Mutating a minibinder against a putative acyl-CoA N-acyltransferase from Vibrio

The target, a putative Vibrio acyl-CoA N-acyltransferase, had this sequence: MQKLTVIECKKDSPFVEPLEALFQQSWADFTFLNSGAFSSDLPPVFAALIGEKLAGGLSFTRHQAPNSERDAIWVNALSVLPEYRGRGIASHLLKYAVESITAHHLPFLYAYTNVPELYLSLGWFKMDIECEPEHCVMCLPLS

The 70-residue minibinder started as: MERLRFYVRRRDGSRIYVEAYVLRYGRRVELYLAYRLDGEYYMRVFPLERPGNRRRLRAEAKRRAQAALR

Predicted structure:
């Protein structure tokens, strides 16, 4: 049985290109450049590996808080390859994301998602905000 | 970030525990109301222009929660 590992994916990592391609399966126009990834003012891009193979990842972006002019940080992309789903990898990635955001001293972390039940299981709240079909804004209070 | 905690009563007599997060941003206040309803966790946000002191903030938070959860 191969081990699940979560790593910080640096700008020069060999996992950057395949992770970008994975996100583009869900968000065709996604790029790390447009999301502001690898900037010092965002938490790291995370890659999840099974053995030495990419299994999934998570990336952040800066954007305004919901219905507000206040700048905030959002989980921008979170995806797991189909053959690796059902193993808790997305939950594991989110736990790393939450730990990494504490250094930014923000009141909340946000996500826009079509799988709110994943976030609810981790203690996030579903915001009462009008969204695209099957999508929700999730919010996690930080201390 | 300041937190306020209180119960509100629904029409059926049940009580809902509400945790309010008071976020100050410039001269504005953003009031986040967090609660659990029918097994699910919800949050609503309300901007406040002139929130006043803590007593007035608590009263305002209770009013908004009561209206949302009636």
């Amino acid at each position: 049985m191969q081990k699940l590992t979560v790593i910080e994916c640096k700008k020069d990592s060999p996992f950057v290109e395949p992770l970008e391609a994975l996100f583009q399966q869900s968000w065709a126009d996604f790029t790390f450049l447009n999301s502001g990834a690898f900037s010092s003012d965002l938490p790291p891009v995370f890659a999840a590996l099974i053995g030495e193979k990419l299994a999934g990842g998570l990336s952040f972006t800066r954007h305004q808080a919901p219905n507000s002019e206040r700048d905030a940080i959002w989980v921008n992309a979170l995806s797991v390859l189909p053959e690796y789903r059902g193993r808790g990898i997305a939950s594991h990635l989110l736990k790393y994301a939450v730990e990494s955001i504490t250094a930014h001293h923000l009141p909340f972390l946000y996500a826009y998602t079509n799988v709110p039940e994943l976030y609810l299981s981790l203690g996030w709240f579903k915001m009462d905000i009008e969204c695209e079909p099957e999508h929700c804004v999730m919010c996690l209070p930080l201390s | 970030m300041e937190r306020l905690r209180f119960y509100v009563r629904r029409r059926d007599g049940s009580r809902i525990y509400v945790e309010a997060y008071v976020l100050r941003y410039g001269r504005r206040v953003e009031l986040y109301l967090a609660y659990r309803l029918d097994g699910e966790y919800y949050m609503r946000v309300f901007p406040l222009e002139r929130p006043g002191n803590r007593r007035r903030l608590r009263a305002e938070a209770k009013r908004r929660a009561q209206a949302a959860l009636r």

The site centered on target strand residues F108, Y110, F125, M127, C139 and P141. The binder's fourth strand paired with the backbone of target K126 and D128, while its second and third strands reached a target loop carrying S68 and R70. All structures and outcomes here were computed, and nothing was measured in a lab.

Step 1 was M43Q. Binder M43, on the fourth strand, lay against target F108, F125, C139 and P141 and made backbone hydrogen bonds to K126 and D128. The modelled interface deteriorated sharply. The binder shifted, and glutamine touched target F108 and M127 and hydrogen-bonded to Y110, but lost the backbone bonds. A polar amide probably suited this greasy patch poorly.

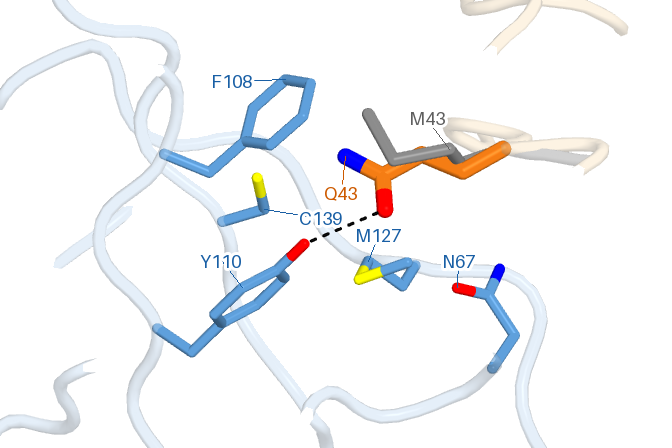
M43Q with the old binder laid onto the new pose, showing the old side chain in gray, the new in orange, and target residues including F108, Y110 and M127 in blue. Only one of the repeated predictions is pictured each time, with dashes for its possible hydrogen bonds; a bond that most other predictions lack is treated as absent in the text.

Step 2, V45M, changed a fourth-strand valine that touched target M127. It ranked better and was carried forward. Methionine contacted target N67 instead, suggesting that its length let it reach the loop.

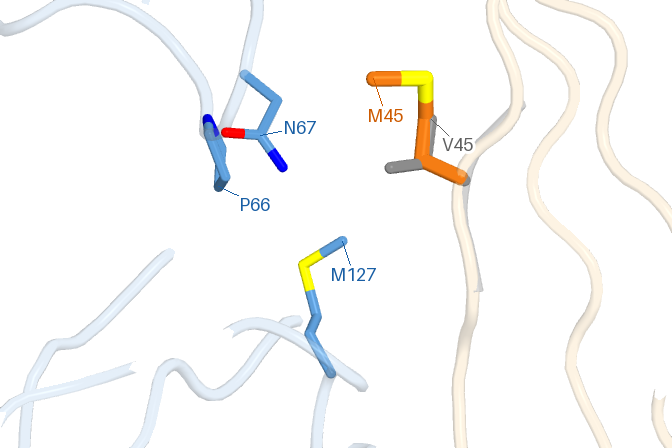
V45M beside target P66, N67 and M127.

Step 3, Y32D/M43D, replaced the central methionine and a third-strand tyrosine that hydrogen-bonded to target R70 and Y110 and rested on F108 and M127. Predicted binding was far weaker, and the binder could not be placed reliably. Burying two carboxylates was probably costly, though their separate effects are unknown.

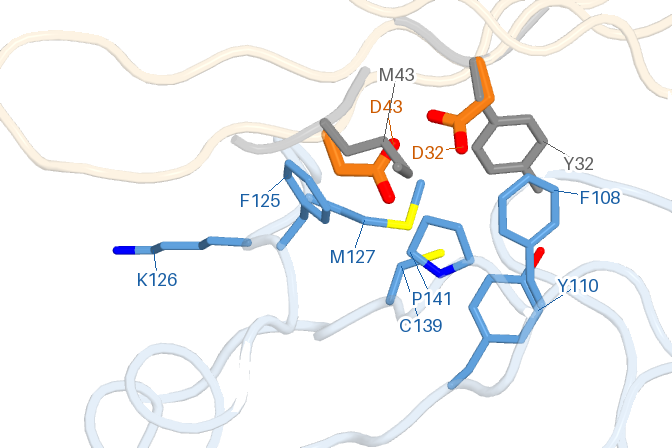
Y32D/M43D laid onto the earlier pose, near target F108, Y110 and F125.

In step 4, M1R/E30K, the binder's first residue had touched target P107 and F108, while third-strand E30 had hydrogen-bonded to target S68 and formed a salt bridge with R70. The calculation strongly disfavored the pair and gave no trustworthy pose. Lysine may have repelled R70, but the new arginine could also have contributed.

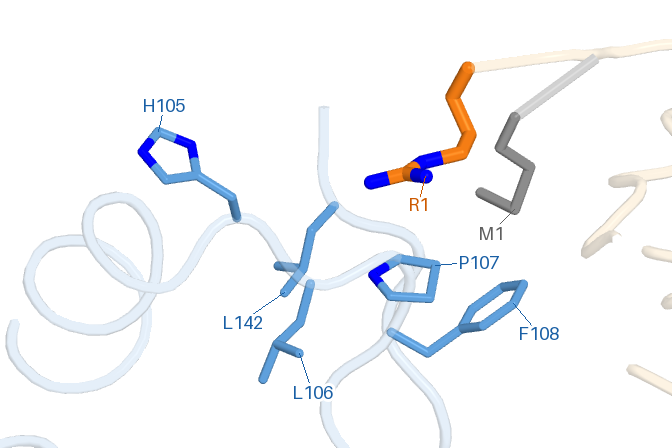
M1R laid onto the earlier pose, near target P107 and F108.

Step 5 made L23R on the second strand, where leucine nestled against target R70, P107 and F108. It ranked far worse, with the docking left uncertain. Trading nonpolar contact for a positive charge beside R70 was the likely problem.

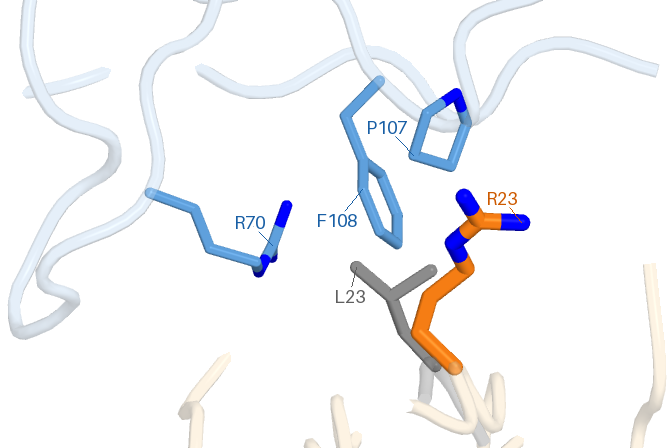
L23R with target R70, P107 and F108.

Step 6, Y41I, altered a fourth-strand residue that leaned on target F125 and shared a backbone hydrogen bond with K126. The result was inferior by the score. Isoleucine kept the F125 contact, but the backbone bond disappeared, as did binder Y42's contact with K126. Branching close to the backbone may have disturbed the local pairing.

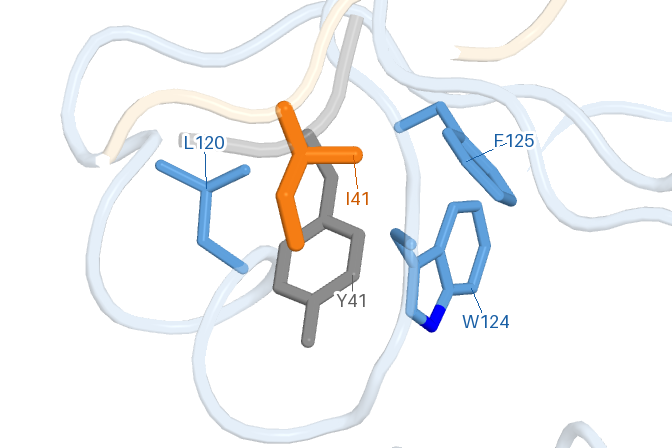
Y41I near target L120, W124 and F125.

Step 7 was R44L, at a fourth-strand arginine salt-bridged to target D128. Predicted binding was essentially unchanged, and the mutation was not kept. Leucine still touched D128, while binder M43 traded target C139 for M127. The salt bridge apparently added little, as is common for charge pairs exposed to water.

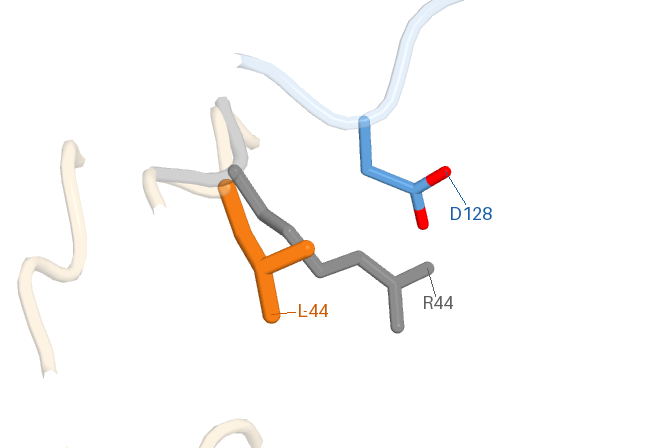
R44L beside target D128.

Step 8, Y32N/M43W, returned to the two central binder residues covering target F108. The modelled interface deteriorated greatly, leaving no dependable arrangement. Asparagine may have been too short and tryptophan too bulky, but neither was tested alone.

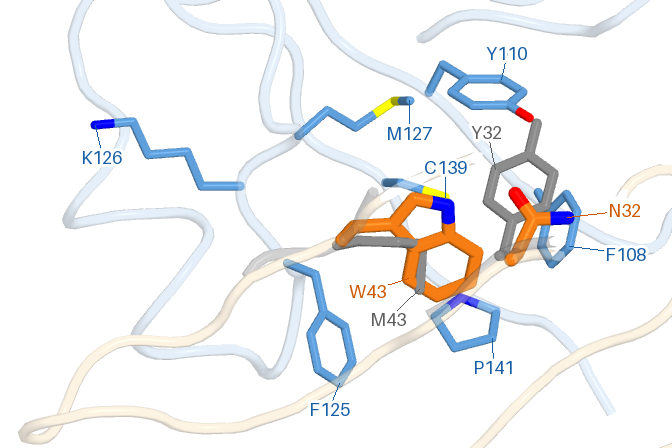
Y32N/M43W among target F108, Y110, F125 and M127.

Step 9, Y25F, removed the hydroxyl from a second-strand tyrosine lying on target E69 and R70. It ranked about level with the best design so far, so tyrosine stayed. Phenylalanine retained only R70, and binder L23 lost target F108. The hydroxyl seemed dispensable.

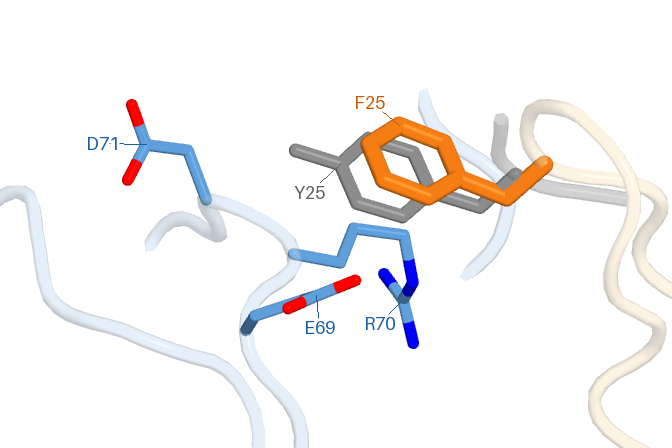
Y25F next to target E69, R70 and D71.

Step 10, Y25D/Y32F, changed both binder tyrosines that met target R70. Predicted binding was much weaker. Aspartate only grazed R70, and phenylalanine kept target F108 without the hydrogen bonds to R70 and Y110. Binder Y41 gained target L120, while binder L23 lost F108. Losing the ring at 25, the hydroxyl at 32, or both could explain the drop.

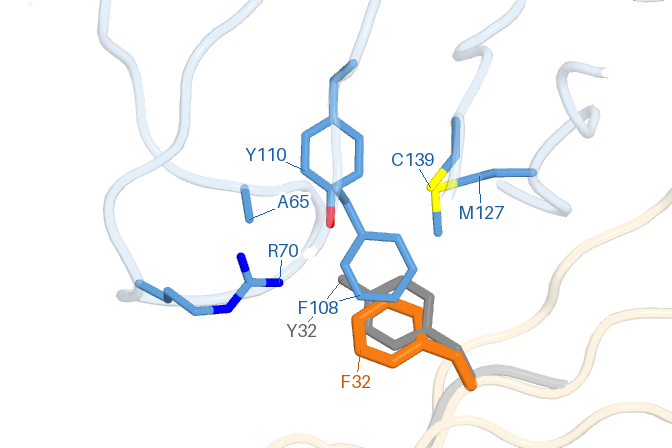
Y32F with target R70, F108 and Y110.

Step 11 was Y25E/Y35N. Binder Y25 rested on target E69 and R70, whereas Y35, on the binder's third strand, only brushed target F125. The calculation disfavored the pair. Glutamate still contacted R70 and asparagine remained marginal, while binder Y42 lost target K126. A ring may suit position 25 better than an acid, although Y35N clouds that reading.

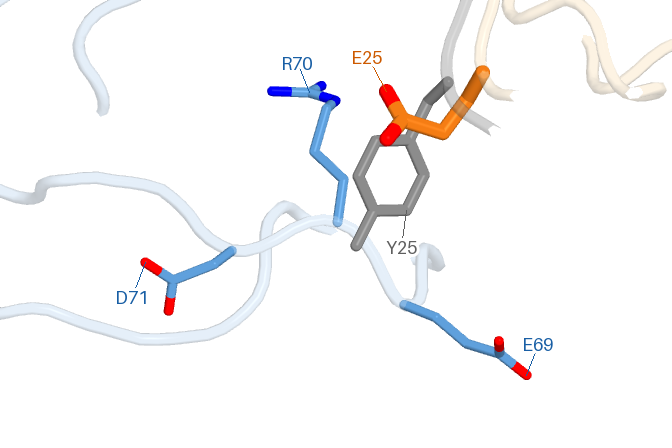
Y25E near target E69, R70 and D71.

Step 12, Y21E/A34I, replaced a second-strand tyrosine covering target F108 and P141 and a third-strand alanine against F125. This design was far inferior by the score and had no convincing placement. Charge on a nonpolar patch, crowding at F125, or both may have been responsible.

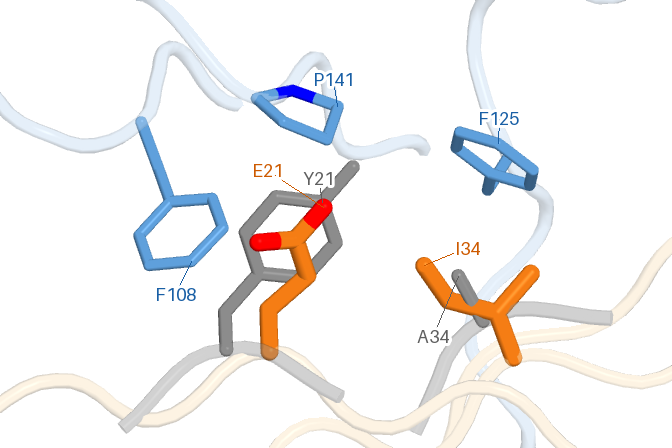
Y21E/A34I with target F108, F125 and P141.

Step 13, E30K/Y32W, changed both binder residues that made polar bonds to target R70. It ranked far worse, and its contacts could not be assigned confidently. Plausibly, lysine opposed R70's charge and tryptophan could not reproduce tyrosine's hydrogen bonds.

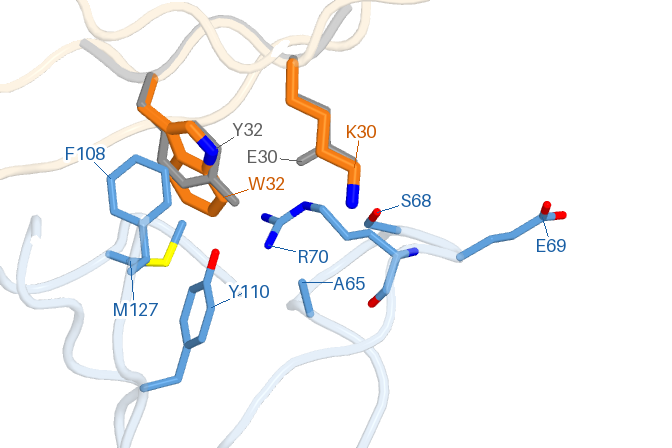
E30K/Y32W laid onto the earlier pose, near target S68, R70 and Y110.

Step 14, E30Q, neutralized the glutamate facing target S68 and R70 while nearly preserving its shape. The modelled interface deteriorated severely. Glutamine hydrogen-bonded to both partners but could not form the salt bridge. Unlike at binder position 44, the charge itself appeared to matter.

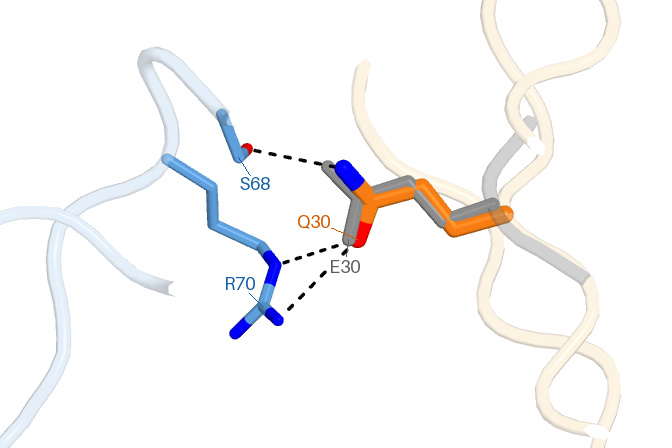
E30Q facing target S68 and R70.

Step 15 made Y42Q on the fourth strand, where the ring lay along target K126. Predicted binding was stronger, and the mutation joined V45M in the best design so far. Glutamine barely reached target F125 and K126, but binder E40 now touched target L120. The strand may have settled differently, though the contacts do not clearly explain the gain.

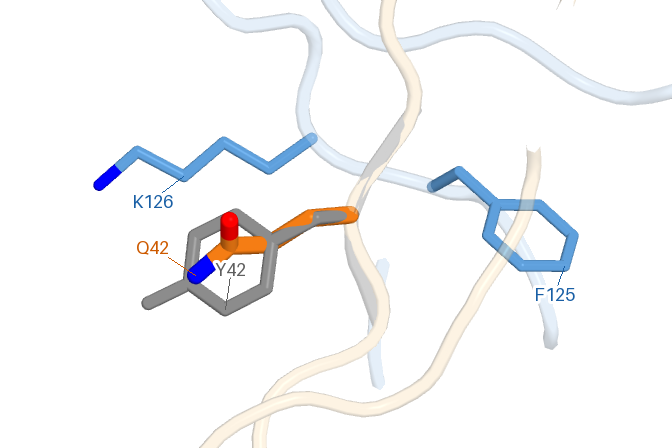
Y42Q beside target F125 and K126.

Step 16, E40W, enlarged that fourth-strand residue touching target L120. It ranked worse. Tryptophan contacted both L120 and target K126, so lost contact was not the evident cause, and the reason remained unclear.

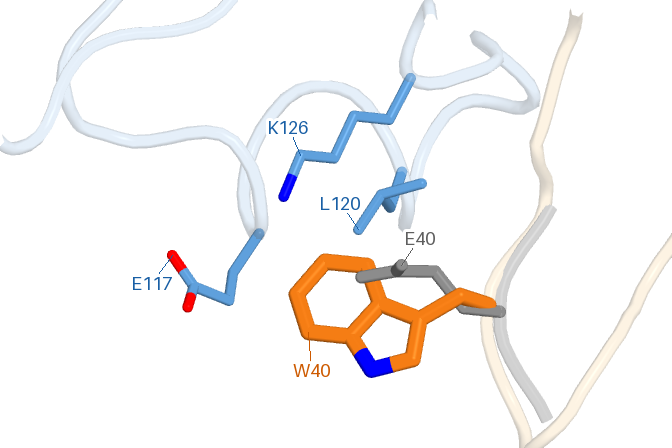
E40W near target E117, L120 and K126.

Step 17 combined two fourth-strand mutations, Y41A/P47I. The tyrosine touched target F125 and paired with K126, while the proline had no steady target partner. The modelled interface improved, and both were kept. Alanine preserved the F125 contact and backbone bond, isoleucine skimmed target N67, and binder L23 lost target F108. Replacing proline may have eased the strand, but neither mutation can be credited alone.

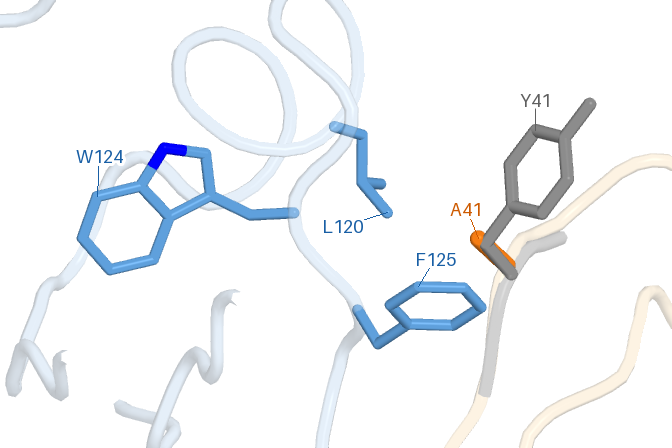
Y41A with target L120, W124 and F125.

Step 18, A41Y/M45F, restored tyrosine where alanine met target F125 and K126, and replaced the methionine touching target N67. The combination was disfavored by the calculation. Tyrosine kept alanine's contacts, phenylalanine reached target N67 and M127, and binder M43 also gained M127. These added contacts did not explain the decline.

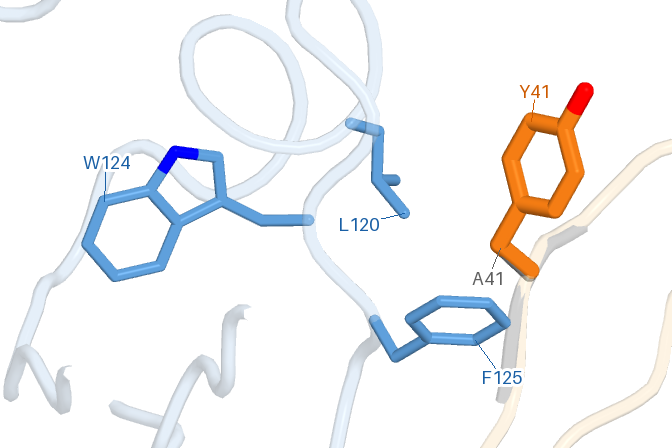
A41Y with target L120, W124 and F125.

The best design overall came from step 17, carried Y41A/Y42Q/V45M/P47I, and ranked far better than the start, with a confidently predicted interface: MERLRFYVRRRDGSRIYVEAYVLRYGRRVELYLAYRLDGEAQMRMFILERPGNRRRLRAEAKRRAQAALR

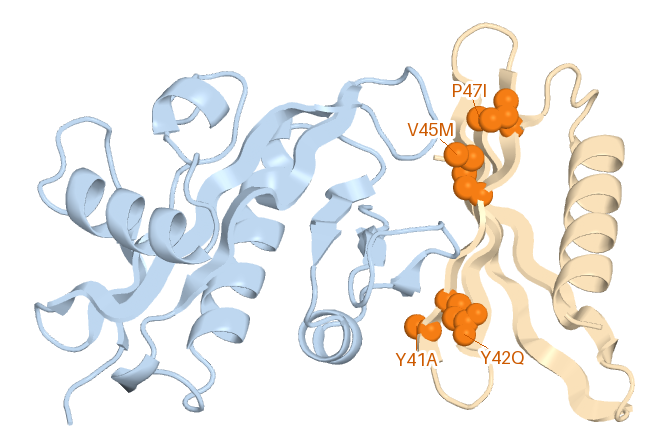
The final complex, with the target pale blue, the binder pale orange, and side chains that differ from the start as orange spheres.

Against this target, the predictions favor a nonpolar center flanked by strand pairing and a salt bridge. They favor keeping binder M43 on the target patch around F125, C139 and P141, an acidic E30 facing target R70, and a nonpolar L23 beside target P107. Binder Y21, Y32 and the small A34 also look worth keeping, although they were changed only in pairs. Either tyrosine or phenylalanine serves at position 25.

Along the binder's fourth strand, the predictions favor intact backbone bonds to target K126 and D128, glutamine at 42, methionine at 45, and alanine at 41 together with isoleucine at 47, while 44 tolerates losing its charge. They argue against polar residues at 43, positive charge near target R70, a neutral amide at 30, isoleucine at 41 and tryptophan at 40.